Substitutions in a minibinder against a Mesorhizobium TPR region protein

The target was the MalT-like TPR region domain-containing protein from an unclassified Mesorhizobium.

Target sequence: MKGSSLFLLRRYSEAVGSYQKAGDQFFIHPFLAAAYAHLGETQKARAEVQEALIRKHDLTIRLISRLPFAHQVDLELFTSGFRKAGFPA

Starting binder sequence: PSFKERLEEKLDEIEDKKDLHDVVQAIIAIMGDEKTLDKGEEAKTREEMIDNLLELAEEEAEEEGISEEEALEQILKAIEFFAQ

Modelled complex:
């Protein structure tokens, strides 16, 4: 099962496992951060935000929110996760 | 194979599964900057999308101090991720 599909089904713990299987790639960190944030894993979520910002210091919620989601509710679930995790505006 | 041929092959693998423009824009949103993202929104053809990804690879290599080969590998993995 794809990580973002699990995320959108609110199956965040499974989404984390799926995202981690995609490998140790820097573009995974925002998605891990959002999933951990929704799980209440605040320290892990903030660690993932820091990993993302080390590579790309200007990665903001505004930029991440331009991800092409088909439905507004899906965008909002990811955006709230990014915000809870601590990505800058 | 050339970087362009590798990108073409990868995009062929996902073309029936996902909107290629959406996959490319997702990669640029995470790996590129706002100017590159705006340019990508104007891309109308597969060739333009491939050219934008090749430019992204060159920019990432320069900014990160890695080879263009390594930057391309990251983009190829990102294509797989966003096509899931």

All structures and binding outcomes were computed from modeled complexes, not measured.

Versus the starting design, the K18Y, A26W, K77S, F81S variant was probably the weaker binder. Binder Trp26 reached target Phe27, Phe31, Arg66 and Leu67, and binder Tyr18 met Pro68 and Phe69. However, Ser81 gave up the packing of binder Phe81 against target Tyr19, Ala22, Phe27, Ile28 and Phe31, and binder Glu34 and Asp38 lost their salt bridges to Arg66. These losses may have outweighed the gains.

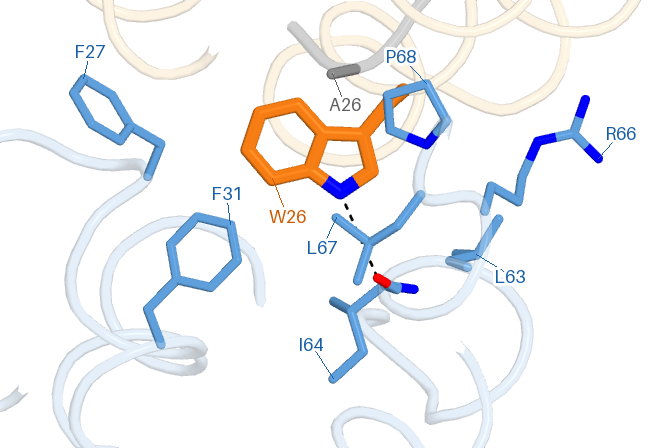
A26W near target Phe27, Phe31, Arg66 and Leu67, with the old side chain gray, the new one orange and target residues blue. Only one of the repeated predictions is pictured each time, with dashes for its possible hydrogen bonds; the discussion ignores those that don't recur across predictions.

In silico, F81L lowered affinity sharply. Leucine retained target Ala22 and Phe27 but no longer reached Tyr19, Ile28 or Phe31. Hydrophobicity alone thus seemed insufficient where a broad ring had lain among aromatic side chains.

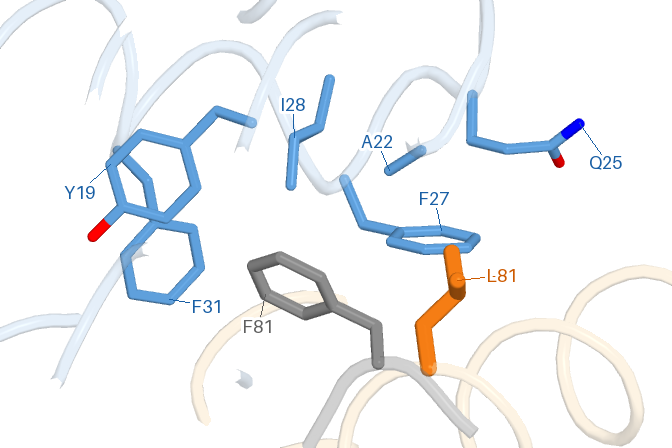
F81L near target Tyr19, Phe27, Ile28 and Phe31.

G32T, E64W and F82W together likely gave a far poorer binder. Previously, the binder's Gly32 backbone had hydrogen-bonded to target Lys56, Glu64 had paired with Arg55, and Phe82 had rested on Phe31. The variant could not be placed reliably on the target, so the cause remained unresolved.

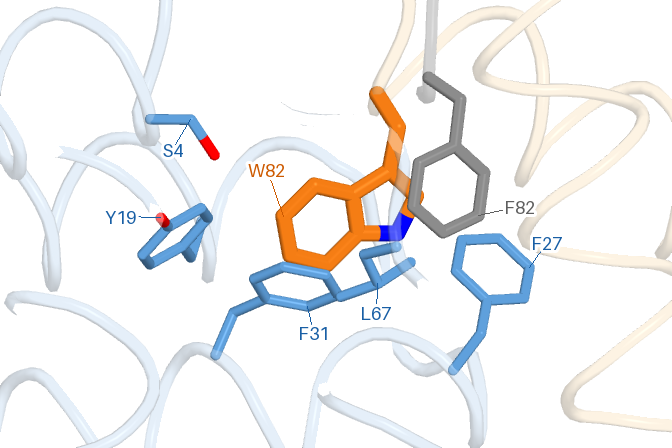
F82W, overlaid on the earlier design's pose, near target Tyr19, Phe27 and Phe31.

When A26S was modeled, the complex was stabilized, and this variant became the running best. Binder Ala26 had packed against target Pro68, whereas serine only grazed Leu67 and Pro68. The contacts did not explain the gain.

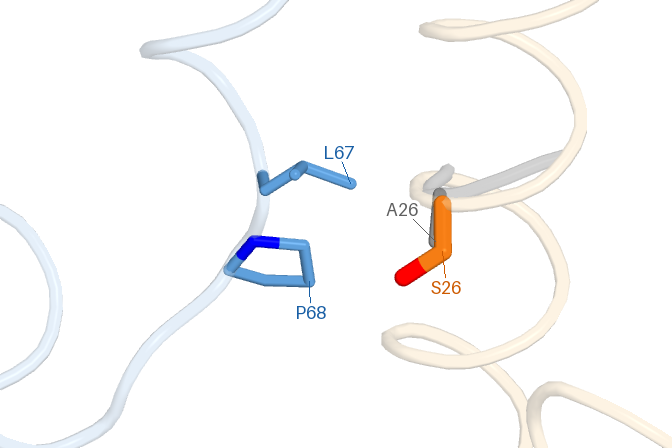
A26S near target Leu67 and Pro68.

Once D22H was made, the predicted interaction was undermined. Histidine lay against target Pro68 as aspartate had, and binder Gln25 joined it there. No lost contact accounted for the decline.

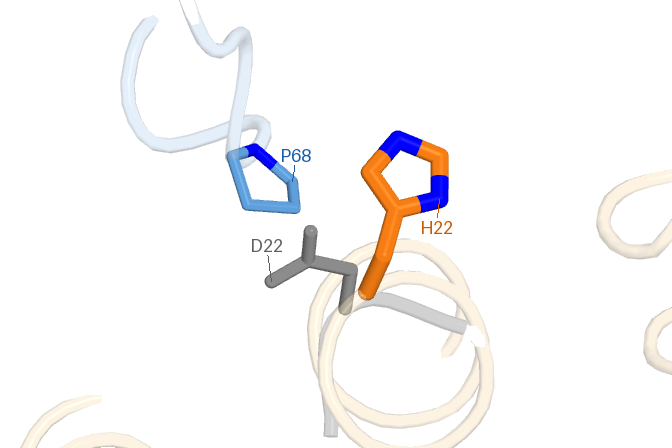
D22H near target Pro68.

For predicted binding, the combination of E60S, E64K and F81R was very harmful. No dependable pose emerged. The substitutions removed the acidic partners of target Arg55 and put a charge in place of the binder's Phe81 ring, either of which could have been costly.

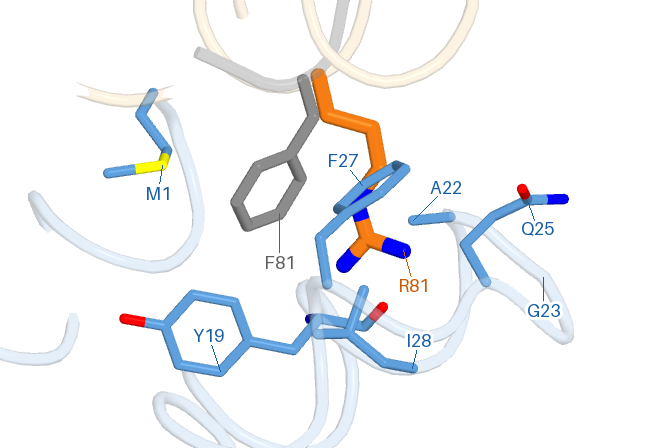
F81R, overlaid on the earlier design's pose, near target Tyr19, Phe27 and Ile28.

Versus the running best, the E9N, A29V, E60N, L72A variant was probably the stronger binder, and all four substitutions were carried forward. Binder Ala29 had scarcely reached the target, whereas the larger, branched valine packed against Ile64, Arg66 and Leu67. This was a plausible source of the gain, though it was not tested alone. Binder Asn60 gave up a salt bridge to target Arg55, and positions 9 and 72 made no lasting contact before or after.

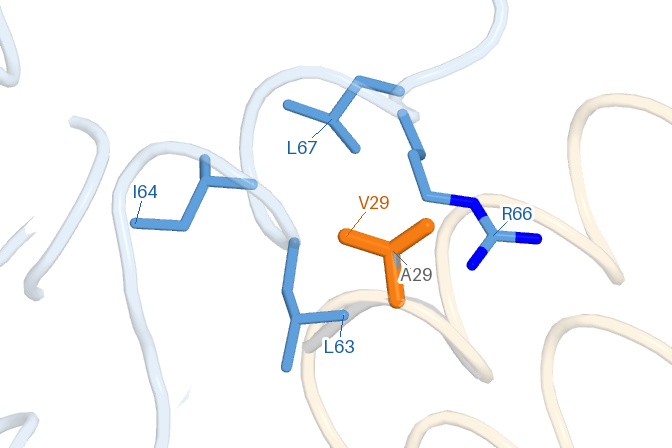
A29V near target Ile64, Arg66 and Leu67.

In silico, G32D, E34Q, E64N and Q84L greatly reduced affinity. Neutral Gln34 lost the binder's salt bridges from that position to target Arg62 and Arg66, and Asn64 lost the one to Arg55. Binder Leu84 lacked the backbone hydrogen bond that glutamine had made with target Met1. A backbone bond from binder Asp32 to Lys56 apparently did not compensate.

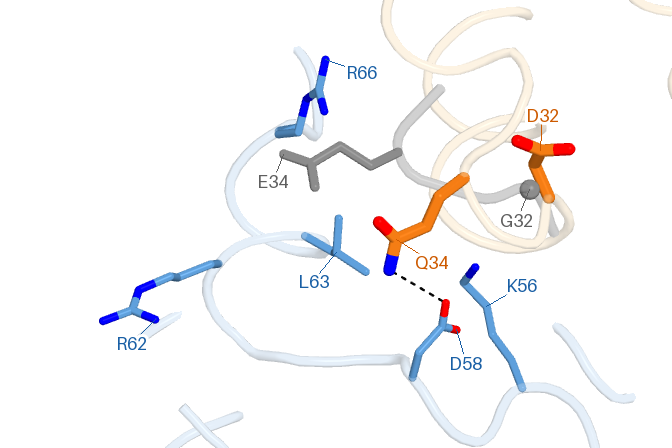
E34Q and G32D near target Lys56, Arg62 and Arg66.

With K18E, D22R and E73N, the binder was likely on par with the running best, which was retained. Binder positions 18 and 73 stayed clear of the target, and Arg22 packed against Pro68 as aspartate had. That contact evidently did not require a negative charge.

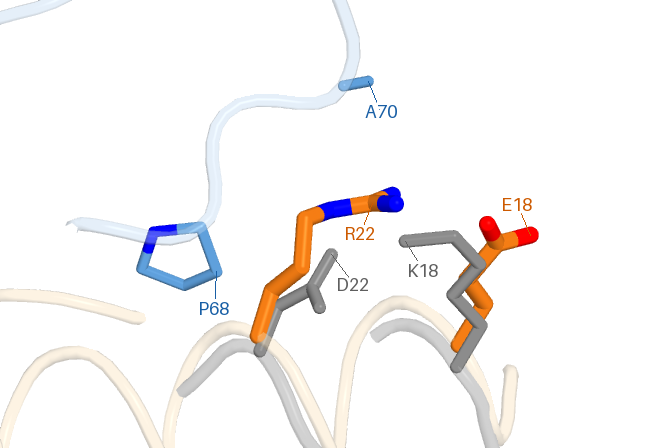
D22R and K18E near target Pro68 and Ala70.

When D22R, I30L and E64N were modeled, the complex was stabilized, giving a new running best. Binder Leu30 kept target Phe27 and exchanged Phe31 for Leu59, while Asn64 replaced the salt bridge to Arg55 with a hydrogen bond. Arg22 again lay on target Pro68. Leucine's more distant branch point may have suited this hydrophobic surface, but its contribution was not isolated.

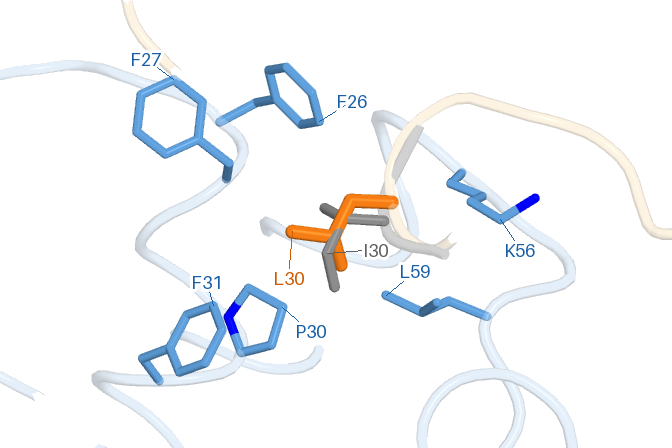
I30L near target Phe27, Phe31 and Leu59.

Once S26M, N60W and A78F were made, the modeled interaction was severely undermined. Binder Met26 reached target Met1, Phe31, Leu67 and Pro68, and Trp60 lay against Phe26, Arg55 and Lys56. Binder Phe78, like alanine, contacted only Phe27. Hydrogen bonds from binder positions 60, 64 and 74 to target Arg55 disappeared. The added bulk may have disturbed the fit despite making new contacts.

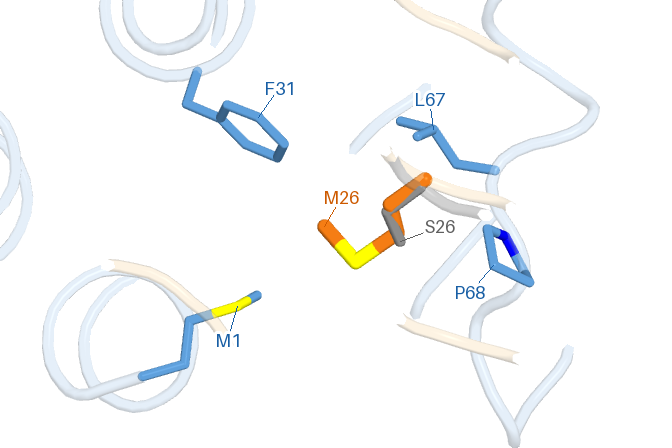
S26M near target Met1, Phe31, Leu67 and Pro68.

For predicted binding, F3A, Q25V and K77N were jointly beneficial and were kept. Binder Asn77 preserved lysine's packing against target Gln25 and Phe27 and added a hydrogen bond to Gln25. Binder Val25 stayed on Pro68, and position 3 remained outside the interface. Binder Leu30 gained target Phe26 and Ile64, and Ala78 also gained Phe26. The hydrogen bonds to Arg55 were lost here too, suggesting that they were dispensable.

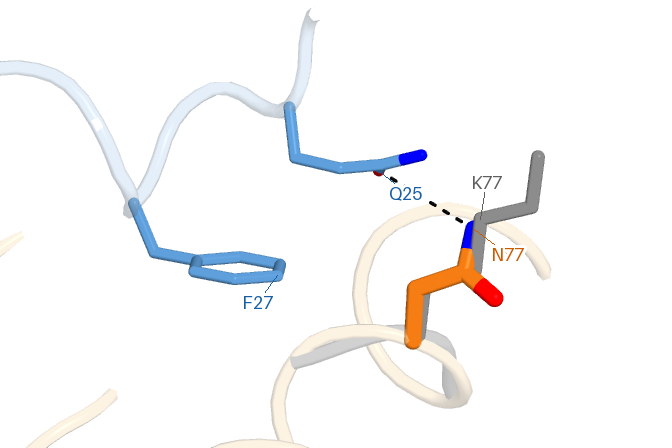
K77N near target Gln25 and Phe27.

Versus the running best, the D38H, A78G, F82I variant was probably a much weaker binder. Binder His38 lost the salt bridge to target Arg66, Gly78 lost most of alanine's contact with Phe26 and Phe27, and Ile82 left Phe31. Binder Leu30 also shifted away from Phe26, Phe27 and Leu59. Both charge pairing and hydrophobic packing therefore appeared to suffer.

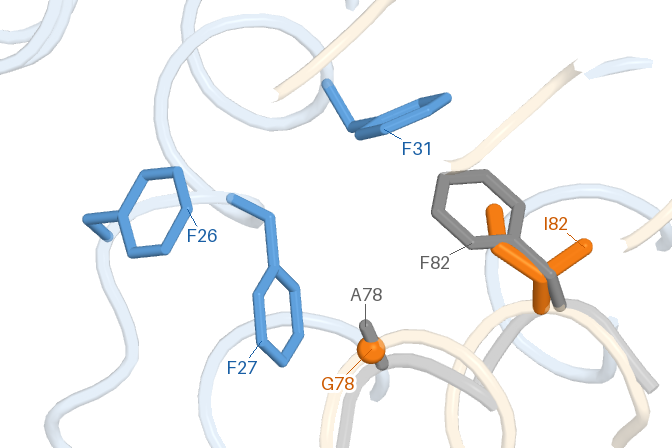
F82I and A78G near target Phe26, Phe27 and Phe31.

In silico, L30I, L37M and A78D caused a large drop in affinity. Binder Ile30 kept target Phe27 but lost Phe26, Leu59 and Ile64. Asp78 lost Phe26 and set a carboxylate against the Phe27 ring, where shedding water was probably costly. Binder Met37 kept target Arg66 and added Leu63, apparently too little to offset this.

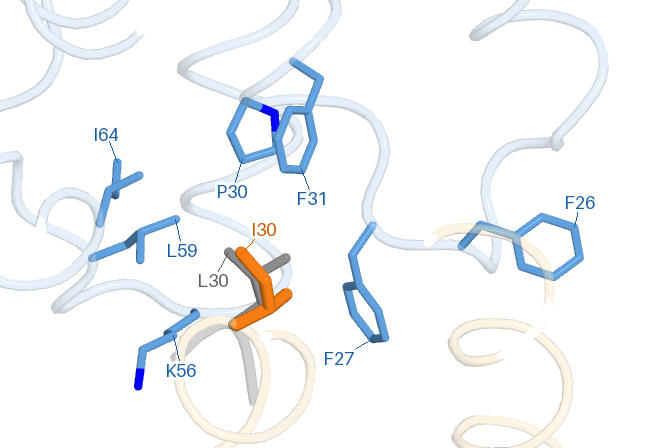
L30I near target Phe26, Phe27, Leu59 and Ile64.

V25E, L37F and F81E likely produced a far poorer binder than the running best. Binder Glu81 contacted target Met1 and Phe27 but abandoned Tyr19, Ile28 and Phe31, consistent with the earlier replacements of this ring. Binder Glu25 only brushed Pro68, while Phe37 stayed on Arg66 as leucine had. Binder Leu30 also lost much of its packing.

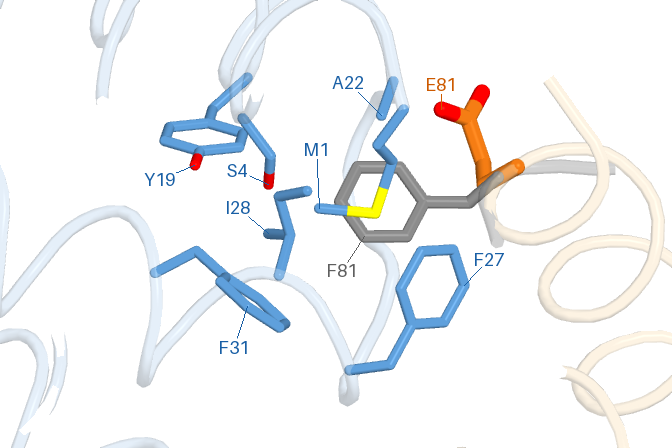
F81E near target Met1, Tyr19, Phe27, Ile28 and Phe31.

When L30S, M31L and E41R were modeled, the complex was strongly destabilized. Small, polar Ser30 barely reached the target surface that the binder's leucine had covered, although Leu31 kept target Phe26 and added Phe27. Binder Arg41 replaced a salt bridge to target Arg66 with a nearby positive charge, which was presumably repulsive.

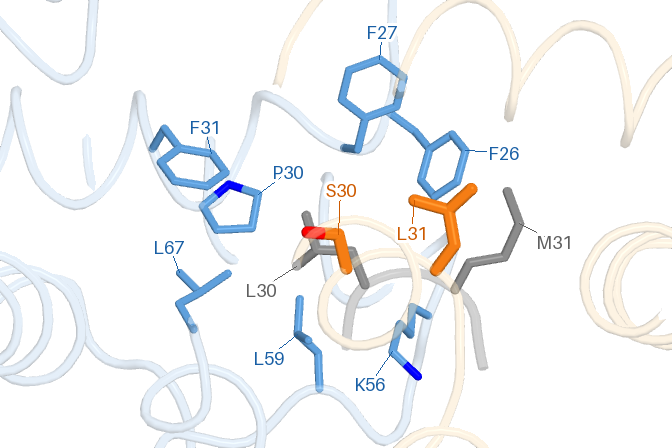
L30S and M31L near target Phe26, Phe27 and Leu59.

Once V25F, V29Y, M31V and F81A were made, the predicted interaction was greatly weakened, and no credible pose was obtained. Rings replaced the binder valines that had met target Pro68, Ile64, Arg66 and Leu67, the side chain facing Phe26 was shortened, and the binder's Phe81 ring was removed. Crowding and lost packing were both possible explanations.

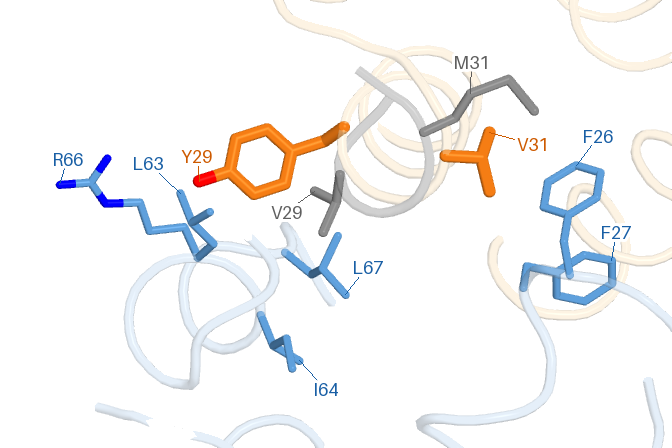
V29Y and M31V near target Phe26, Ile64, Arg66 and Leu67.

The best design overall carried F3A, E9N, D22R, Q25V, A26S, A29V, I30L, E60N, E64N, L72A and K77N. It was predicted to bind far better than the starting design, with a confidently modeled interface.

Final binder sequence: PSAKERLENKLDEIEDKKDLHRVVVSIIVLMGDEKTLDKGEEAKTREEMIDNLLELAEENAEENGISEEEAAEQILNAIEFFAQ

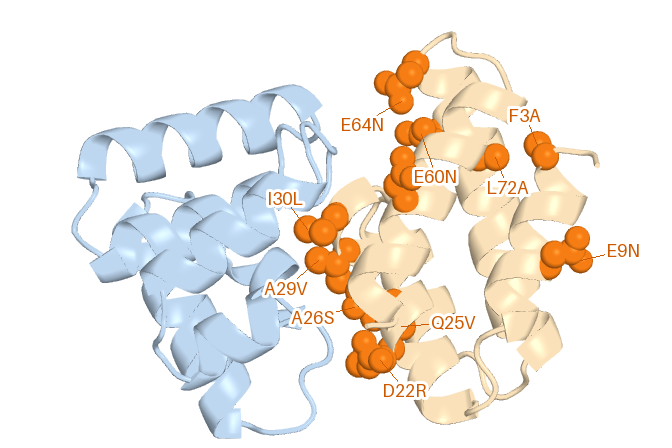
The final complex, with the target pale blue, the binder pale orange and side chains differing from the start as orange spheres.

The predictions favored close hydrophobic coverage of target Phe26, Phe27 and their neighbors. The clearest preference was for phenylalanine at binder position 81, against target Tyr19, Phe27, Ile28 and Phe31: even leucine was much poorer. Evidence from combined substitutions also favored binder Val29 and Leu30 across target Leu59, Ile64 and Leu67, a small nonpolar Ala78 against the phenylalanines, Phe82 on Phe31, and Asn77 hydrogen-bonded to target Gln25.

The models further favored acidic residues at binder positions 34, 38 and 41, facing target Arg62 and Arg66, whereas salt bridges to Arg55 proved dispensable. Near target Pro68, they preferred serine at binder position 26 and tolerated aspartate or arginine at position 22, where histidine fared worse than aspartate. Features to avoid, mostly inferred from combined substitutions, were bulk at binder positions 26 and 78, charge at 78 or 81, a small polar residue at 30, and positive charge opposite target Arg66.